Mutating a nanobody against a Dothideomycetes acylphosphatase

The target is acylphosphatase from Dothideomycetes: MTSKRISYTVKGEVQGVSFRYYTCKEARKVGVTGFVTNASDGTVQGEAQGDENAIEDFLHYLHKGPSAASVTGVEQSDMATKADENGFSQK

The starting nanobody, numbered sequentially rather than by an antibody scheme, is: QVQLVESGGGLVQPGGSLRLSCAASGFTLSKYWSSWVRQAPGEGFEWVSSISSRGKRDDGDSAKGRFTTSRDDAKNTLYLQMSNLQPEDTGVYYCATLVPRSDGHYTLSWGQGTQVTVSS

Predicted starting complex, target first:
């Protein structure tokens, strides 16, 4: 399995609903590294790195979102991998 | 061009059954995860059920034991078999999947929806 890295943007009612907290939990569960942050435009954004199946499971979680969220859009782009990244953090 | 078209909705009595279809064109459905999402009148969107590119199902609490998501790769079509329908299941049902765009990004694409009404 080859590692891949993505950037992502989640749109909808996604801030103020613990999105970042649950995203970190899911990232650790499926085995991706990276980060999640609230952007000034009201979206949730970040980067994730892992094998293709882990990234698919992670993206699936972003669409589901926590129960208080209402996700209306998910965008993703491939990007260069990072060496020696550990863990998944809130920024 | 990417297209998702839901069908099979209608009016049913409580306890009834429906099978929804989502025909995909312009991309290969089985390469991506796909989901059913619903919206009740005046409410936000609720994720119902998903199937991964690997065929792994994930069902929401409202769907467990009553709804079955499946995919027919030869027809490029996603299905939702619904049973024991109740008034709380009334809403517009959409299929959604993350698909590639011409600009190299992937974006969540939705169909137009199909109405399910459960009423006596």
């Amino acid at each position: 399995m080859t590692s891949k890295r993505i950037s992502y943007t989640v749109k909808g009612e996604v801030q103020g609903v613990s999105f970042r907290y649950y995203t970190c939990k899911e990232a650790r569960k499926v085995g991706v590294t990276g980060f999640v942050t609230n952007a000034s435009d009201g979206t949730v954004q970040g980067e994730a790195q892992g094998d293709e199946n882990a990234i698919e499971d992670f993206l699936h979680y972003l669409h589901k979102g926590p129960s208080a969220a209402s996700v209306t859009g998910v965008e993703q782009s491939d990007m260069a991998t990072k060496a020696d990244e550990n863990g998944f953090s809130q920024k | 061009q990417v297209q998702l078209v839901e069908s099979g909705g209608g009016l049913v009595q409580p306890g009834g059954s429906l099978r929804l279809s989502c025909a995909a064109s312009g991309f290969t459905l089985s390469k991506y995860w796909s989901s059913w999402v619903r919206q009740a009148p005046g409410e936000g969107f609720e994720w119902v059920s998903s199937i991964s590119s690997r065929g792994k199902r994930d069902d929401g609490d409202s769907a467990k034991g009553r709804f079955t998501t499946s995919r027919d790769d030869a027809k490029n079509t996603l299905y939702l078999q619904m049973s024991n329908l109740q008034p709380e299941d009334t809403g517009v049902y959409y299929c959604a999947t993350l698909v590639p765009r011409s600009d190299g990004h992937y974006t969540l694409s939705w169909g137009q929806g199909t109405q399910v009404t459960v009423s006596s």

Every structure and binding outcome here comes from computation rather than experiment.

Is L29S with P100L a favourable change for binding the target? No, it is predicted to be unfavourable. Neither the binder's Leu29 in CDR1 nor its Pro100 in CDR3 holds a lasting contact with the target, and neither replacement does. The binder's Trp33 loses a backbone hydrogen bond to target Glu56, perhaps through altered loop shape, but direct contacts do not explain the result. The starting design remains the parent, the best design so far.

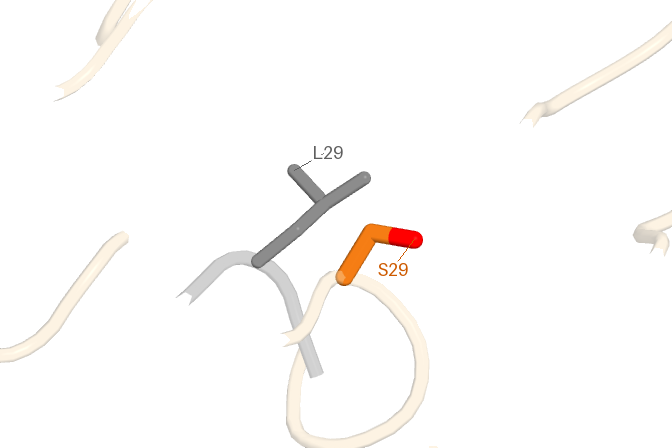
L29S, with the old side chain gray and the new one orange; target residues, otherwise blue, are too distant to be drawn. Throughout, dashed lines are the polar contacts of just the one model drawn; the text goes by what most predictions agree on, which may be fewer bonds.

Would K56R with L108I hurt how the binder sticks to the target? Yes, it is predicted to hurt badly. In the parent, CDR2's Lys56 only grazes target Asp57, whereas CDR3's Leu108 rests against target His63, Gly73 and Val74 and pairs its backbone with that valine. The candidate cannot be placed reliably, so its contacts are unknown. Isoleucine branches closer to the backbone and may fit this spot poorly, though either mutation could be responsible.

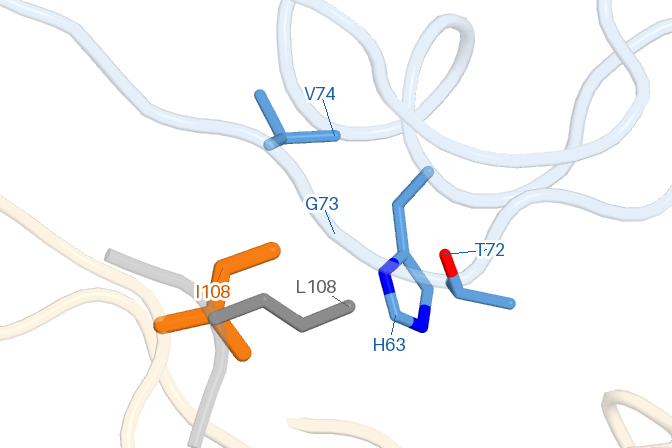
L108I beside target His63, Thr72, Gly73 and Val74.

Before H105K and Y106S go on the order sheet, do they hurt binding? No, they are predicted to help. In CDR3, His105 hydrogen bonds to target Ser77, while Lys105 merely brushes target Glu75, Gln76 and Ser77. Ser106 keeps the tyrosine's backbone pairing and packing with target Gln76 and adds a hydrogen bond to it. A small hydroxyl side chain may suit this polar strand better than a bulky ring, although the mutations' effects cannot be separated. This candidate becomes the parent.

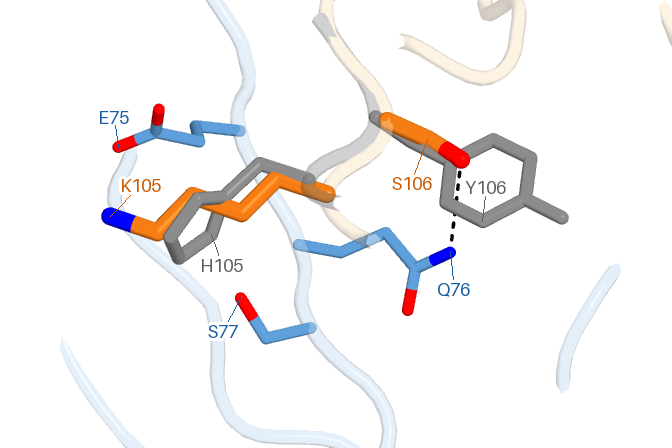
Y106S and H105K beside target Glu75, Gln76 and Ser77.

Is L98I with S106R a favourable change? Yes, the prediction is favourable. In CDR3, Ile98 keeps the leucine's hydrophobic contact with target Leu59 on the helix and Val74 on the strand. Arg106 gives up the serine's extra hydrogen bond but retains backbone pairing and packing with target Gln76, and binder Thr107 gains a hydrogen bond to the backbone of target Val74. The loop may sit better along the strand, though neither mutation can take sole credit. Both are carried forward.

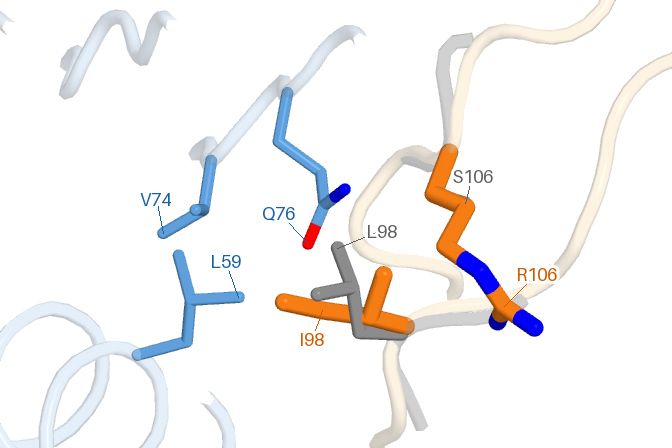
S106R and L98I with target Leu59, Val74 and Gln76.

Would Y32R with R101K weaken the binder's hold? Yes, it is expected to. CDR1's Tyr32 lies against target Glu56, which Arg32 hardly reaches despite its complementary charge. CDR3's Arg101 has a salt bridge to target Glu75 that Lys101 fails to keep, although binder Lys105 picks one up. Binder Trp33 trades packing with target Leu59 and His63 for a hydrogen bond to Asp57, and binder Thr107 loses its bond. Suitable charge apparently does not replace suitable shape, and the parent stays.

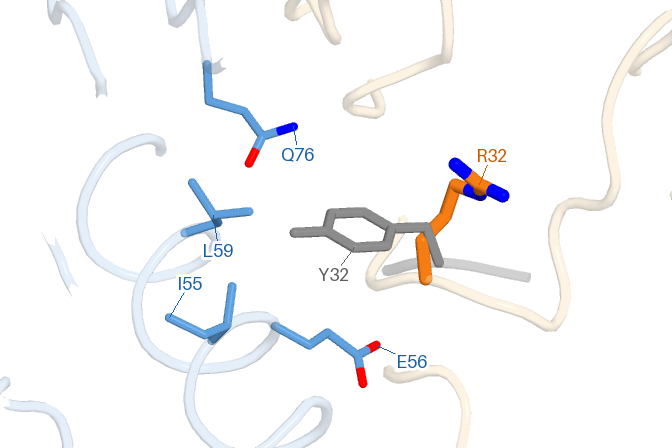
Y32R with target Ile55, Glu56, Leu59 and Gln76.

Before we order W33R with S53N, does the pair hurt binding? Yes, predicted binding suffers. CDR1's Trp33 spreads across target Glu56, Leu59, His60 and His63. Arg33 gains a salt bridge to target Asp57 but packs only against His60. In CDR2, Asn53 loses the hydrogen bonds Ser53 makes to target Glu56, while binder Ser35 and Ser50 lose theirs to the target histidines. The new polar contacts seem too little compensation, and neither mutation is kept.

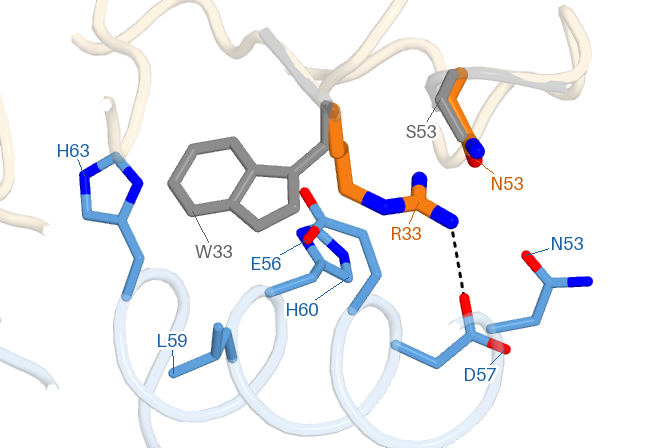
W33R and S53N with target Asn53, Glu56, Asp57, Leu59, His60 and His63.

Could W33H with I98D be favourable for binding? No, it is predicted to be strongly unfavourable. Binder His33 hydrogen bonds to target His60 and touches both His60 and His63, but loses the tryptophan's contacts with Glu56 and Leu59. Binder Asp98 leaves target Leu59 and Val74 for a hydrogen bond to His63. Placing a charge by that hydrophobic patch is probably costly, and the smaller ring may add to the loss. The parent is unchanged.

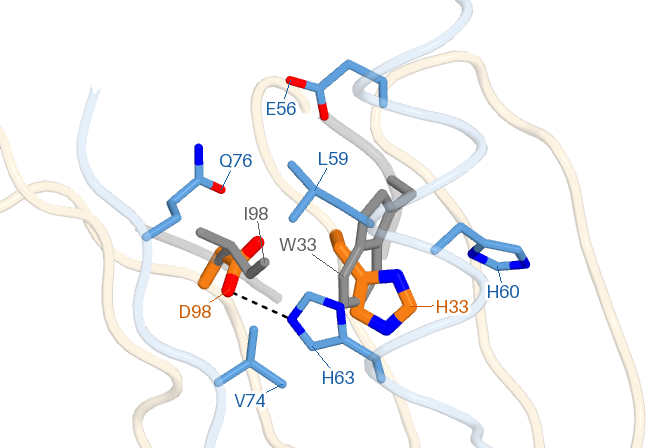
W33H and I98D with target Glu56, Leu59, His60, His63, Val74 and Gln76.

Would S35T with L108Q hurt how the binder sticks? Yes, the predicted loss is large. In CDR1, Thr35 lacks the hydrogen bond from Ser35 to target His63. Binder Gln108 keeps the backbone pairing and adds hydrogen bonds to target His63 and the Gly73 backbone, yet neither it nor binder Ile98 now packs against target Val74. Extra polar bonds appear a poor exchange for covering that valine, and the candidate is dropped.

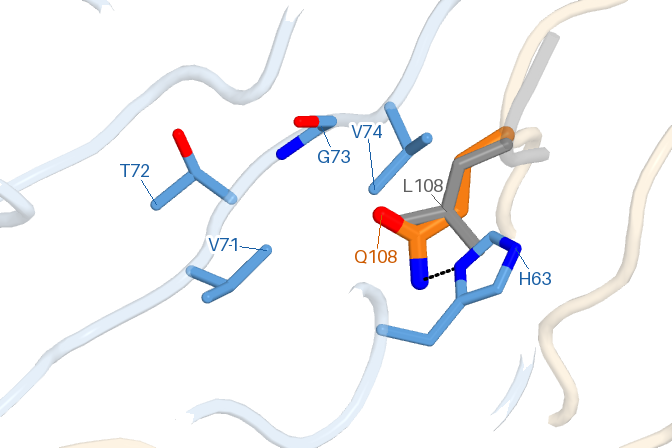
L108Q with target His63, Val71, Thr72, Gly73 and Val74.

Before Y32R and K105N join the order, do they hurt binding? Yes, modelled binding suffers. Binder Arg32 again only skims target Glu56, where the tyrosine packs. Binder Asn105 exchanges the lysine's contact with target Glu75 for a hydrogen bond to Ser77, and binder Trp33 slips off target Leu59. Both candidates carrying Y32R fare worse, which suggests the ring is useful without isolating its effect. The parent stands.

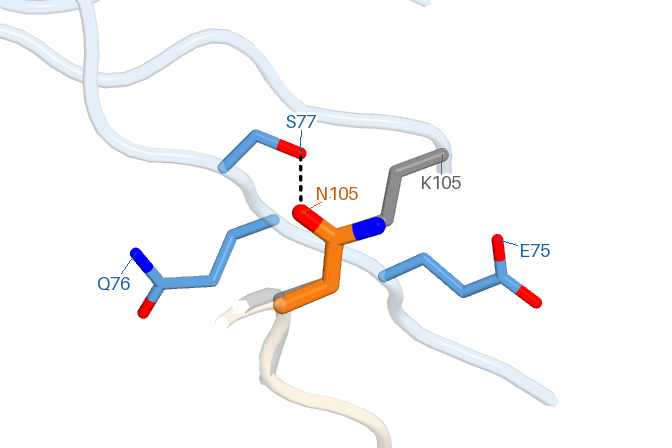
K105N beside target Glu75, Gln76 and Ser77.

Is S34I with D103S a favourable change? Yes, it is computed to be favourable. Neither position 34 in CDR1 nor 103 in CDR3 touches the target consistently, before or after, so the effect is presumably indirect. Binder Gly104 gains a backbone pairing with target Asp78, extending CDR3's run along the strand, and binder Asp58 gains a hydrogen bond to target His60. Binder Trp33 now bonds to target Asp57, giving up its backbone bond to Glu56 and its packing with Leu59 and His63. Both mutations enter the parent.

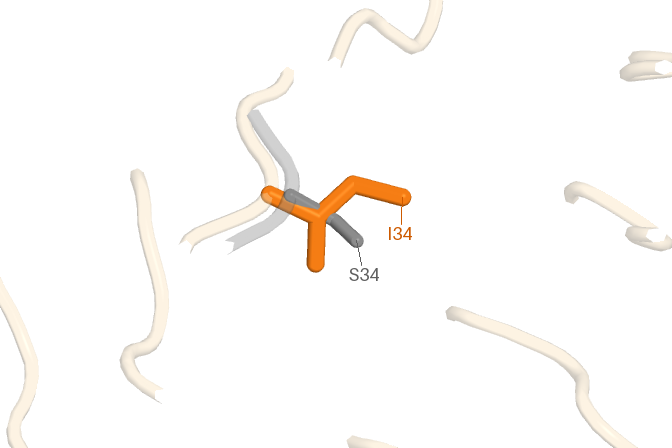
S34I, with no target residue near enough to be drawn.

Would W33S with I98V loosen the binder's grip? Yes, it is predicted to do so severely. Binder Ser33 keeps contact with target His60 but loses the tryptophan's packing with Glu56 and hydrogen bond to Asp57. Binder Val98 still reaches target Val74 but, unlike isoleucine, misses Leu59. Shrinking both side chains probably leaves the helix poorly covered, and the parent is retained.

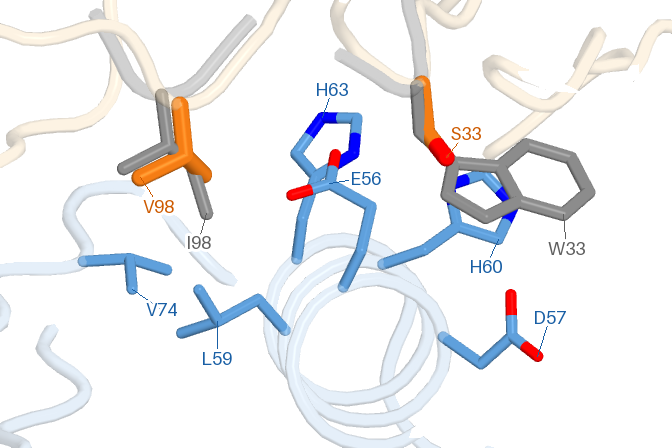
W33S and I98V with target Glu56, Asp57, Leu59, His60, His63 and Val74.

Before we order S50G with R106L, does the pair hurt binding? Yes, binding is expected to suffer. CDR2's Ser50 has only a glancing contact with target His60, and Gly50 has none that lasts. In this parent, Arg106 forms a salt bridge with target Glu56 while also lying along Gln76. Leu106 preserves the strand contacts but cannot make the bridge, and binder Gly104 and Lys105 lose hold of target Asp78 and Ser77. These losses plausibly explain the decline, and neither mutation is kept.

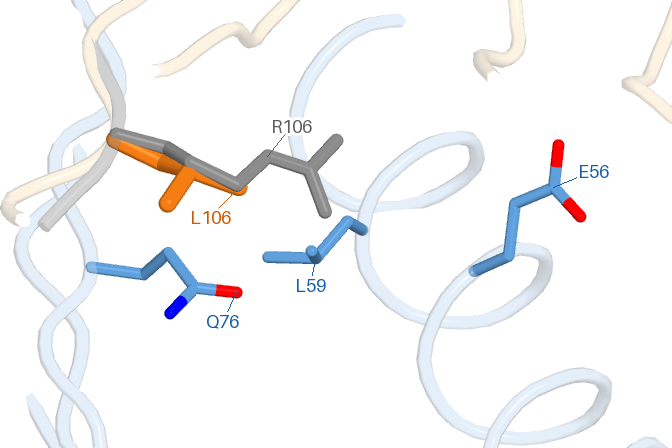
R106L with target Glu56, Leu59 and Gln76.

Does G104S with R106Y favour binding? No, the prediction is strongly unfavourable. Binder Ser104 keeps the glycine's backbone pairing with target Asp78. Binder Tyr106 keeps the contacts with target Gln76 but lacks the salt bridge to Glu56, and binder Lys105 leaves target Ser77. The missing charge may matter again, but the contacts do not fully explain so large a drop, especially as binder Trp33 and Ser50 gain bonds to the helix. The parent stays.

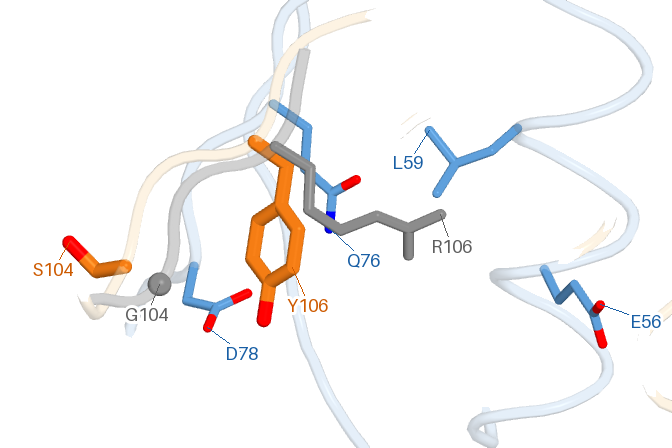
R106Y and G104S with target Glu56, Leu59, Gln76 and Asp78.

Would I98W with L108M hurt how the binder sticks? Yes, it is predicted to hurt greatly. Binder Trp98 meets target His63 instead of Leu59 and Val74, and binder Met108 keeps none of the leucine's contacts. Backbone pairing with target Val74, Gln76 and Asp78 disappears, while binder Lys56 gains a salt bridge to target Asp57. The large ring may be prying CDR3 off the strand. The candidate is set aside.

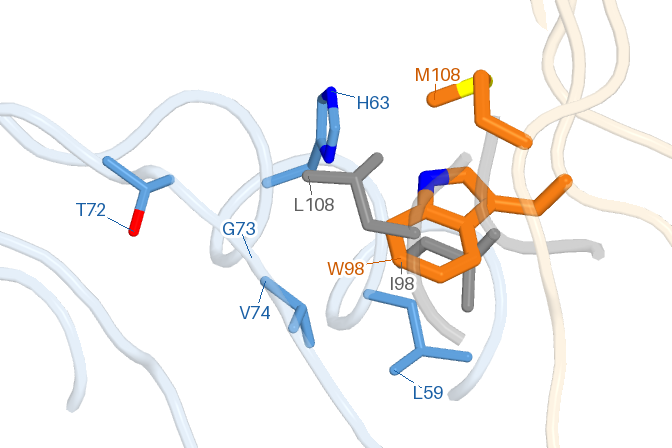
I98W and L108M with target Leu59, His63, Thr72, Gly73 and Val74.

Before P100L and L108M go on the order sheet, do they hurt binding? Yes, predicted binding suffers heavily. Binder position 100 still makes no stable contact. Binder Met108 retains backbone pairing with target Val74 and contact with His63 and Gly73, but lacks the leucine's packing against that valine. Binder Gly104 and Lys105 also release the strand, though framework residues gain hydrogen bonds. A poorer side-chain fit or the loss of proline's stiffness could be responsible, and the parent is kept.

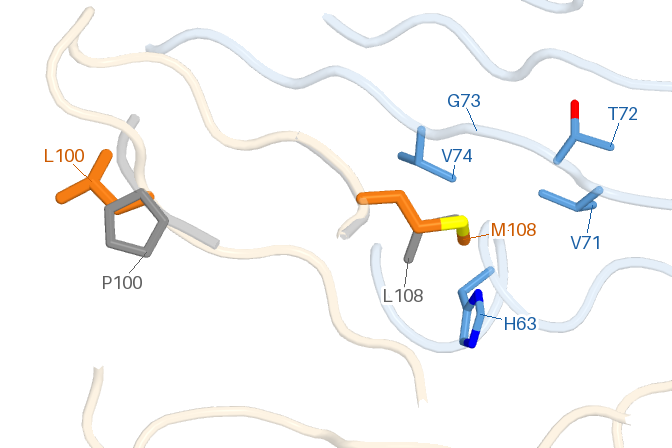
L108M and P100L with target His63, Val71, Thr72, Gly73 and Val74.

Is W33N with R106E a favourable change? No, it is predicted to be highly unfavourable. The parent's Trp33 contacts target Glu56, Asp57 and His60, and its Arg106 engages target Glu56 and Gln76. No dependable arrangement emerges for the candidate, so any explanation is tentative. Asparagine offers far less surface than tryptophan, and glutamate could repel target Glu56. Neither mutation is carried forward.

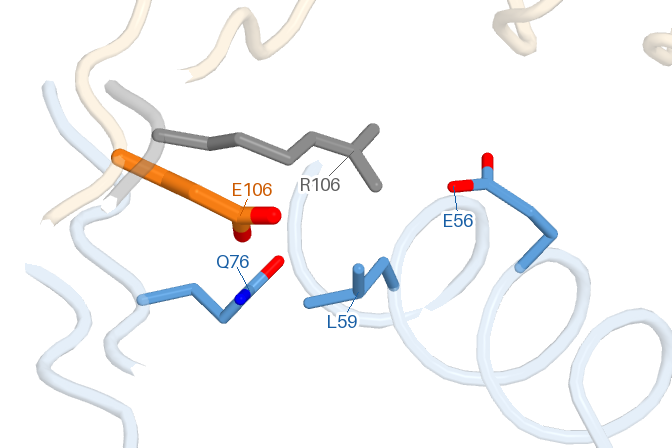
R106E, laid onto the parent's pose, with target Glu56, Leu59 and Gln76.

The best design overall carries S34I, L98I, D103S, H105K and Y106R, and is predicted to bind far better than the start: QVQLVESGGGLVQPGGSLRLSCAASGFTLSKYWISWVRQAPGEGFEWVSSISSRGKRDDGDSAKGRFTTSRDDAKNTLYLQMSNLQPEDTGVYYCATIVPRSSGKRTLSWGQGTQVTVSS

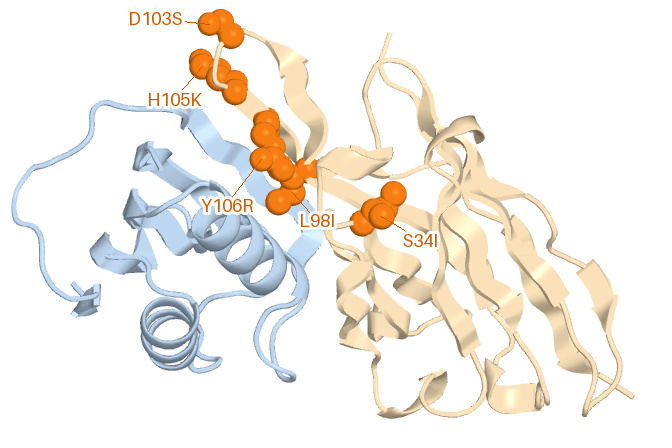
The whole final complex, with the target pale blue, the binder pale orange and side chains that differ from the start as orange spheres.

The predictions favour a binder that holds the target's helix and neighbouring strand together. Along the strand, binder Gly104, Arg106 and Leu108 pair their backbones with target Asp78, Gln76 and Val74, while binder Lys105 rests against target Ser77. Medium-sized hydrophobic side chains suit the patch between helix and strand, with binder Ile98 against target Leu59 and Val74, and binder Leu108 against target His63, Gly73 and Val74.

On the helix, the predictions favour the binder's broad Trp33 ring over target Glu56 and His60, surrounded by complementary charges. Binder Arg106 meets target Glu56, binder Arg54 meets target Asp57, and binder Asp58 meets target Lys64, which framework Trp47 also touches. Of these, Arg54, Asp58 and Trp47 are never mutated, so their value is inferred from contacts alone.

Candidates fare worse in the predictions when they replace the binder's Tyr32, Trp33 or Leu108, make position 98 charged, smaller or much larger, or exchange Arg106 for a hydrophobic, aromatic or acidic residue. Positions away from the contact surface also seem to matter, with Ile34 and Ser103 favoured together. Because every candidate changes a pair of residues, each single-position preference remains an inference.